User: What chemical problem does this site on the Mycoplasma DivIVA domain-containing protein pose?

Expert: The site is long and mostly helical, with greasy and aromatic side chains interspersed with charges. A binder has to cover the nonpolar surface without leaving polar groups buried and unpaired. All structures and effects on binding here are computed, not measured.

User: These are the starting sequences.

Target: MKKLNLKSELILNKKFSTELSGYNAKEVDQYLDEILSDYRVYEEKVRVQRLSINEKNELLSDRDEEIERMTLEIETLKSQLSKAEEASSGSLKQEIEELKRQFSKIK

Binder, a 90-residue minibinder: MLEELKEELEEDREEAEKTKRFLVAALRLLKRINKSLKASGGGDERREENIALVDYLIAEGEQSLEELDEAIEAIDEAIEEIEERMRRRH

Here is the predicted structure of the unmutated complex.
């Protein structure tokens, strides 16, 4: 993309020729142009970084919600298994074990 | 997955710190320039245009620094959360 003109060390050490009315105007004009160009690059970087961080935080939140949902589902199936144990619990046990495997993959 | 996300956040933090160093340096220089321009008193049209530009750049830079500080804080909070989750898995 656009080439950056300045590094922070150069900016910190920048010195202007002085005149009775202050810094040399031509030197100031030239350096302001370089700063403005780099400002636009860095402003875009800040915007992109904030969007990327927001996306990553959403990924973390989505995984929390999925874990909570699966935990509730396991509790429900355990309750059903306890009630149905005597009659036919083989299928329910398999479903519970499958959920436990899926949960382990997420954590 | 958590390790990869943490590494990406650490890279984001380093890049944000580089951007912050640029903005801090630029703001310091812009304030020196502003002081010089305003101290002259005898404003011609070019001087007034440069004062307006410098004031604008200072305001924009200070806003960007605030956004960067918020982003760095958010990164640090996300990294801490990932580290806590990794401890619970072990």
């Amino acid at each position: 993309m656009k080439k950056l003109n300045l590094k922070s060390e150069l900016i910190l050490n920048k010195k202007f020729s002085t005149e009775l009315s202050g810094y040399n105007a031509k030197e100031v004009d030239q350096y302001l142009d370089e700063i403005l160009s780099d400002y636009r690059v860095y402003e875009e970087k800040v915007r992109v970084q904030r969007l990327s961080i927001n996306e990553k935080n959403e990924l973390l939140s989505d995984r929390d919600e999925e874990i909570e949902r699966m935990t509730l589902e396991i509790e429900t199936l355990k309750s059903q298994l306890s009630k149905a144990e005597e009659a036919s619990s083989g299928s329910l046990k398999q479903e519970i074990e499958e959920l436990k495997r899926q949960f382990s993959k997420i954590k | 997955m958590l390790e990869e996300l943490k590494e990406e956040l650490e890279e984001d933090r380093e890049e944000a710190e580089k951007t912050k160093r640029f903005l801090v340096a630029a703001l310091r220089l812009l304030k020196r320039i502003n002081k010089s321009l305003k101290a002259s008193g005898g404003g011609d049209e070019r001087r007034e245009e440069n004062i307006a530009l410098v004031d604008y750049l200072i305001a924009e830079g200070e806003q960007s620094l605030e956004e960067l500080d918020e982003a760095i804080e958010a990164i640090d909070e996300a990294i801490e959360e990932i580290e806590e989750r990794m401890r619970r898995r072990h």

Each trial mutates the best binder so far, the reference. What do E8I and A25G do in its first helix?

Expert: The variant ranks lower, with no reliable placement on the target. In the reference, E8 rests against target K56, and A25 sits among target S8, I11 and L12. Glycine removes that methyl group and may loosen the helix, though E8I could also be responsible.

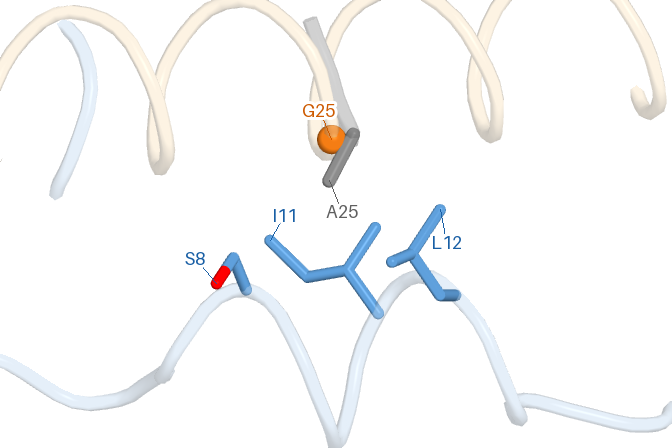
A25G, overlaid on the earlier pose, beside target S8, I11 and L12, with the old side chain gray, the new orange and target residues blue. Each close-up shows one of several predicted models, with close polar atoms joined by dashes; the description keeps to bonds found in a majority of the models.

User: What about F22V with R32M?

Expert: This pair ranks lower, and its pose is uncertain. Binder F22 spans target I11, D38, Y39 and Y42, a reach valine probably lacks. Methionine also cannot make R32's hydrogen bond to the backbone of target K14.

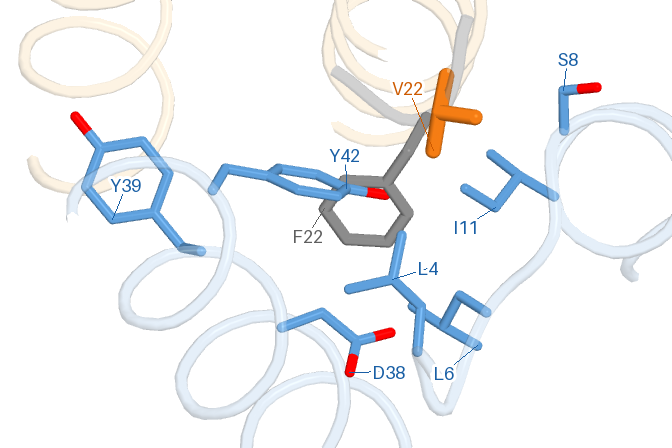
F22V near target I11, D38, Y39 and Y42.

User: And F22K with L57Y?

Expert: It ranks lower, without a dependable pose. Lysine would put a charge in F22's largely nonpolar surroundings, while tyrosine may crowd the spot where L57, on the second helix, meets target Y39.

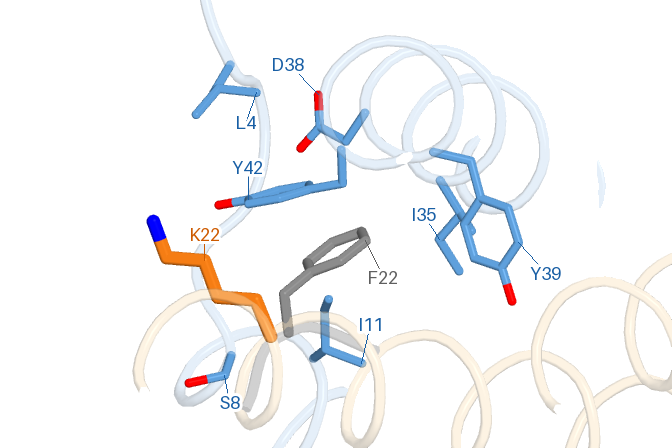
F22K, overlaid on the earlier pose, near target I11, D38, Y39 and Y42.

User: How do L30Y and I82N fare?

Expert: They rank lower, and the predicted arrangement is unreliable. Binder L30 touches target Y39, and I82 touches target L60. A bulkier ring at one and a polar amide at the other could each spoil a hydrophobic fit.

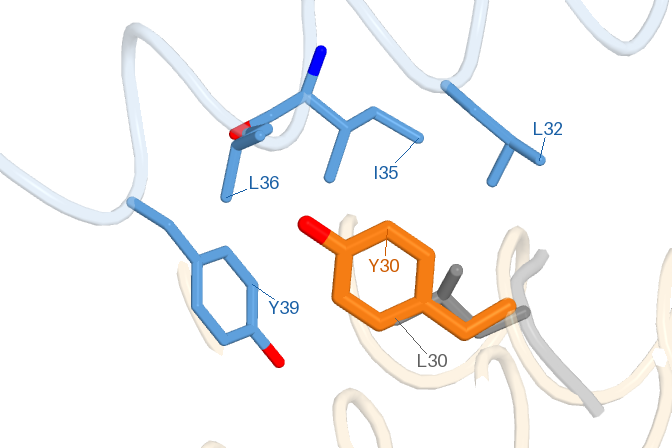
L30Y, overlaid on the earlier pose, near target L32, I35, L36 and Y39.

User: What if L30V accompanies A26L?

Expert: The design ranks lower and finds no clear placement. Binder A26 only grazes target I11 and Y39, so leucine may need more room than exists, while valine may shorten position 30's reach to Y39.

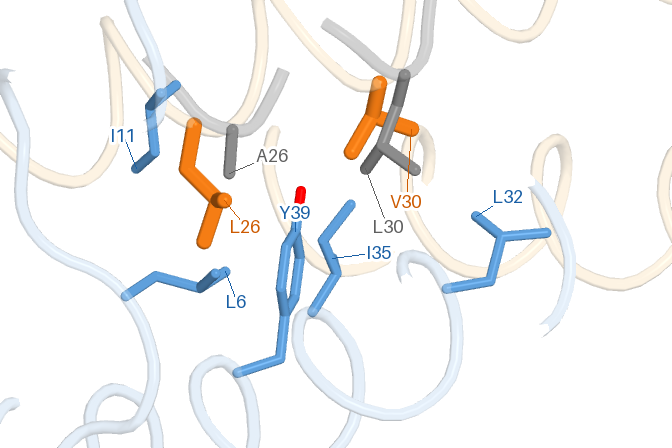
A26L and L30V near target I11, L32, I35 and Y39.

User: What happens with E67Q and R85L in the second helix?

Expert: The ranking is about the same, and the reference stays. Q67 lies against target R50 as E67 does. L85 gives up arginine's salt bridge to target D64 and hydrogen bond to the target L60 backbone, but touches target I67, which may compensate.

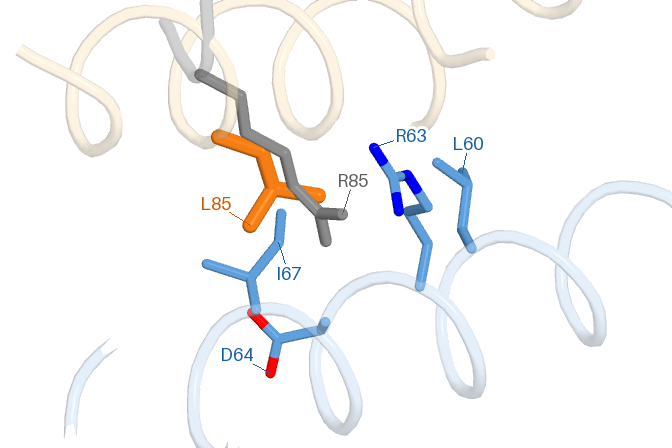
R85L near target L60, R63, D64 and I67.

User: And E81L with R85Y?

Expert: That combination ranks lower, with a doubtful pose. It removes a possible repulsion between binder E81 and target D64, but also R85's salt bridge. Since R85L loses that bridge with little net effect, the old contacts don't explain this result.

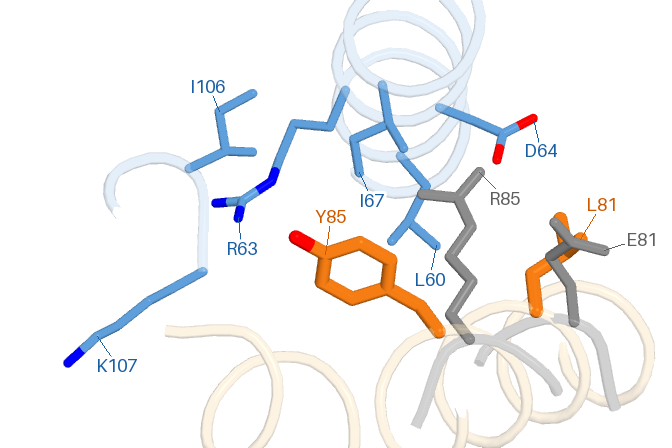
R85Y and E81L near target L60, R63, D64 and I67.

User: Back in the first helix, what about A25V and I33T?

Expert: They rank lower, and no trustworthy pose emerges. Branched valine may fit poorly in A25's place, and threonine offers target F16 less nonpolar surface than I33 does.

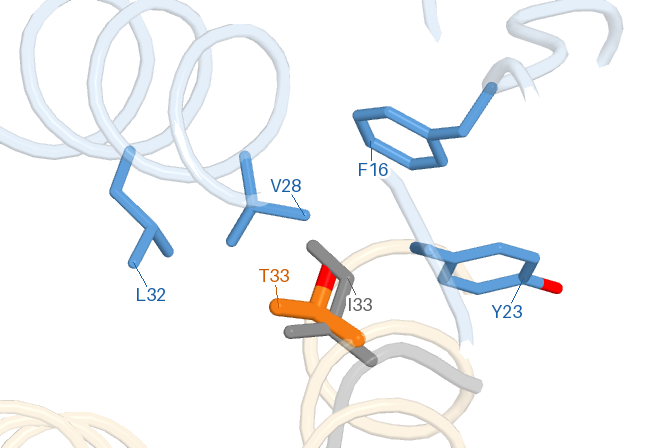
I33T, overlaid on the earlier pose, near target F16, Y23, V28 and L32.

User: How does A25E do with E70A?

Expert: This variant ranks lower and cannot be placed reliably. Glutamate would bring a charge beside target I11 and L12, while alanine eliminates E70's salt bridge to target R50.

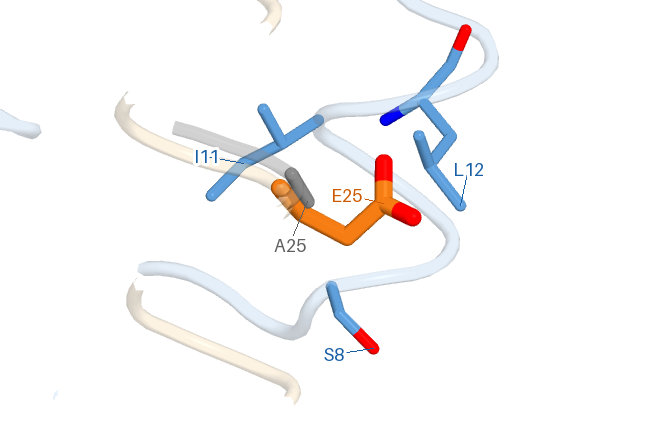
A25E, overlaid on the earlier pose, beside target S8, I11 and L12.

User: And A25N with L30Y?

Expert: It ranks lower, again with an unsettled pose. Asparagine puts an amide against target I11 and L12, and tyrosine enlarges the residue facing target Y39. The tested replacements suggest alanine suits position 25, although none comes alone.

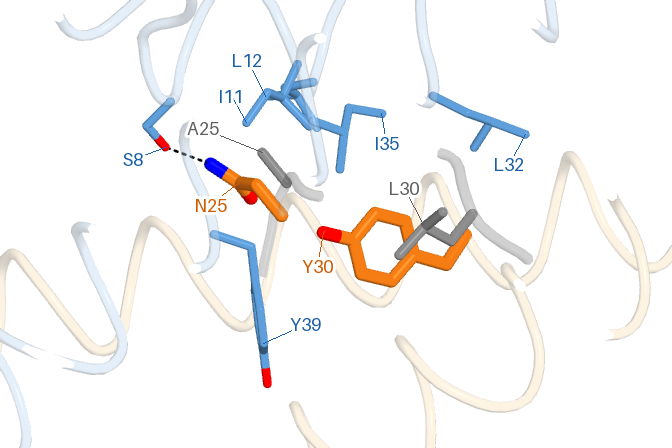
L30Y and A25N near target S8, I11, L12 and Y39.

User: What do N50R and I75V do in the second helix?

Expert: The pair ranks higher and becomes the reference. Binder N50 hydrogen-bonds to target D29 and touches target L32; arginine gives up the L32 contact but forms a salt bridge with D29. V75 keeps isoleucine's contact with target I53, and binder T19 gains a hydrogen bond to target Q49. Charge pairing is a plausible cause, but isn't isolated.

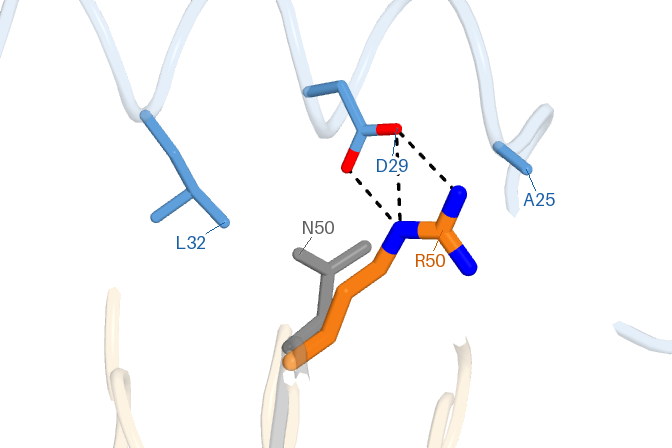
N50R near target A25, D29 and L32.

User: What about S36N and G61V, one in each helix?

Expert: Together they rank far higher, and both carry forward. Like serine, N36 lies against target Y23 and hydrogen-bonds to its backbone. G61 hardly reaches target Y39, whereas valine sits against it, and neighboring binder E60 gains contact and a backbone hydrogen bond there. Binder F22 loses touch with Y39. Filling the gap beside that ring may explain the gain, though N36 could contribute.

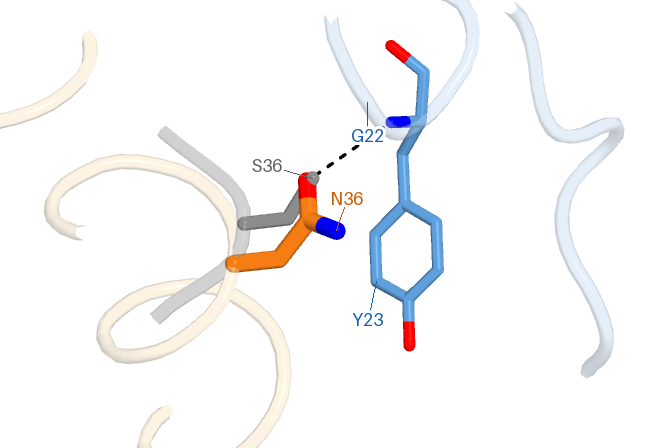
S36N beside target G22 and Y23.

User: And V61G with S64A?

Expert: The result ranks lower, so the reference stands. Glycine gives up valine's packing against target Y39, alanine removes S64's hydrogen bond to it, and binder E60 loses its contacts there. Binder F22 and L57 regain interactions with Y39, apparently not enough to compensate.

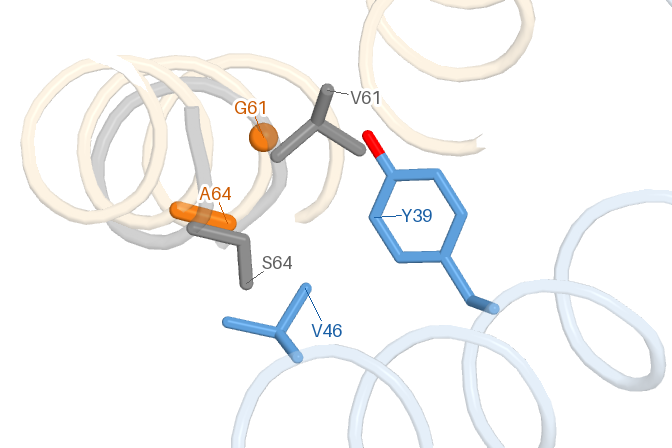
S64A and V61G near target Y39 and V46.

User: How about F22W and L37Y in the first helix?

Expert: This design ranks higher and is the new reference. Tryptophan keeps phenylalanine's contacts with target I11, D38 and Y42, adds S8 and Y39, and hydrogen-bonds to the target L6 backbone. L37 has no consistent target contact, and Y37 only brushes target V28 and D29. The larger ring and its NH donor make W22 the likelier contributor, though the mutations come together.

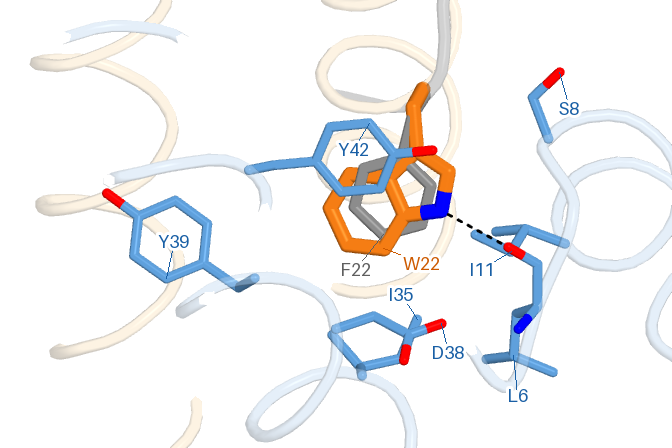
F22W near target L6, S8, I11, D38, Y39 and Y42.

User: What do L23F and L57A do?

Expert: They rank lower and are dropped. Binder L23 touches target Y39, and phenylalanine adds Y42 and V46, but binder L68 loses V46. Position 57 only skims target L32 and L36 as leucine, and L36 as alanine. The ring may displace a neighbor, or alanine may weaken the binder's own packing; the contacts don't settle it.

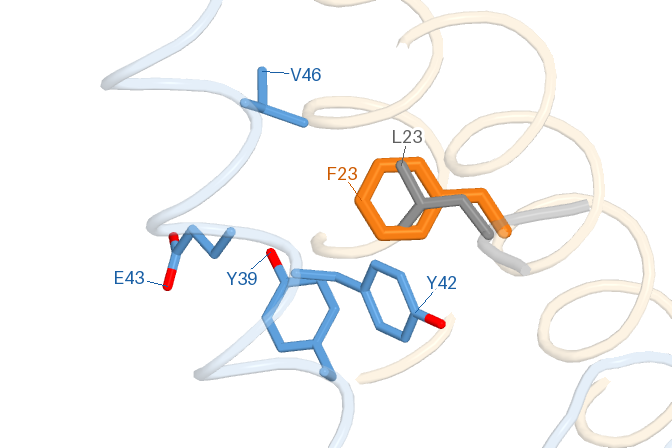
L23F near target Y39, Y42, E43 and V46.

User: And A26L with V61F?

Expert: That variant ranks far lower. L26 presses against target I11 and I35, where alanine only grazes I11, and F61 adds I35 to valine's Y39 contact. However, binder W22 loses target S8 and Y39, and binder L23 also loses Y39. The extra bulk probably disrupts the existing fit.

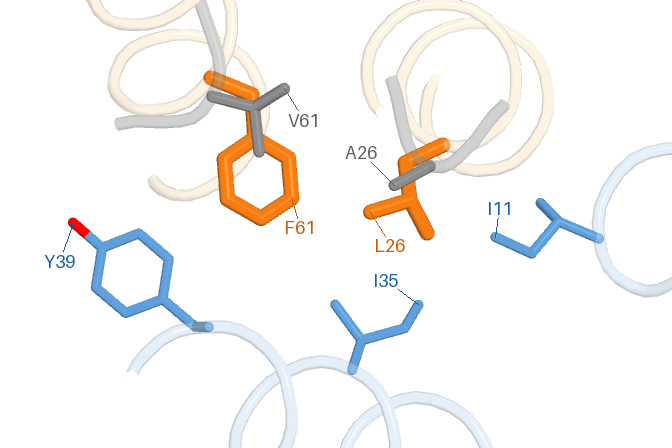
V61F and A26L near target I11, I35 and Y39.

User: Which design is best overall?

Expert: The one carrying F22W, S36N, L37Y, N50R, G61V and I75V. It ranks far higher than the start, and its predicted interface is confident.

Final sequence: MLEELKEELEEDREEAEKTKRWLVAALRLLKRINKNYKASGGGDERREERIALVDYLIAEVEQSLEELDEAIEAVDEAIEEIEERMRRRH

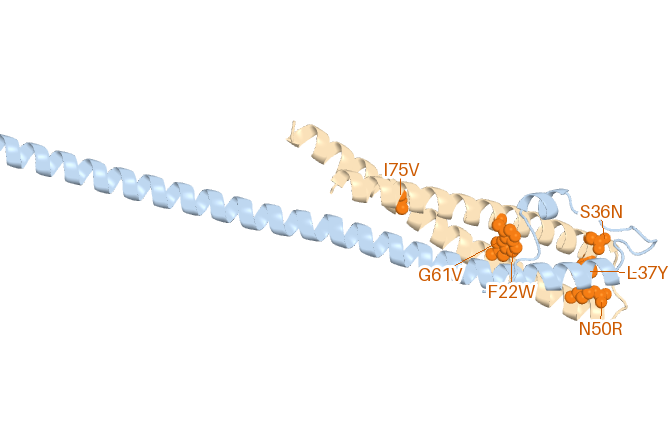
The final complex, with the target pale blue, the binder pale orange and changed side chains as orange spheres.

User: So what does this target want from a binder?

Expert: The predictions favor a closely fitted nonpolar center, with the caution that every mutation is tested in a pair. That means a large aromatic at binder position 22 between target I11 and Y42, alanines at 25 and 26, and aliphatic L29 and I33 against target F16. Target Y39 is best met by moderate side chains, binder L23 and V61, with a hydrogen bond from S64.

Around that center, they favor hydrogen bonds from binder R32 and N36 to the target backbone, and arginines at binder 46 and 50 facing target D29. Farther along, binder D12 pairs with target K56, and L5 and I82 cover target L60.

They disfavor small or charged residues at binder 22, replacing A25, and extra bulk at 26, 30 or 61. Added contacts appear unhelpful when they displace existing ones.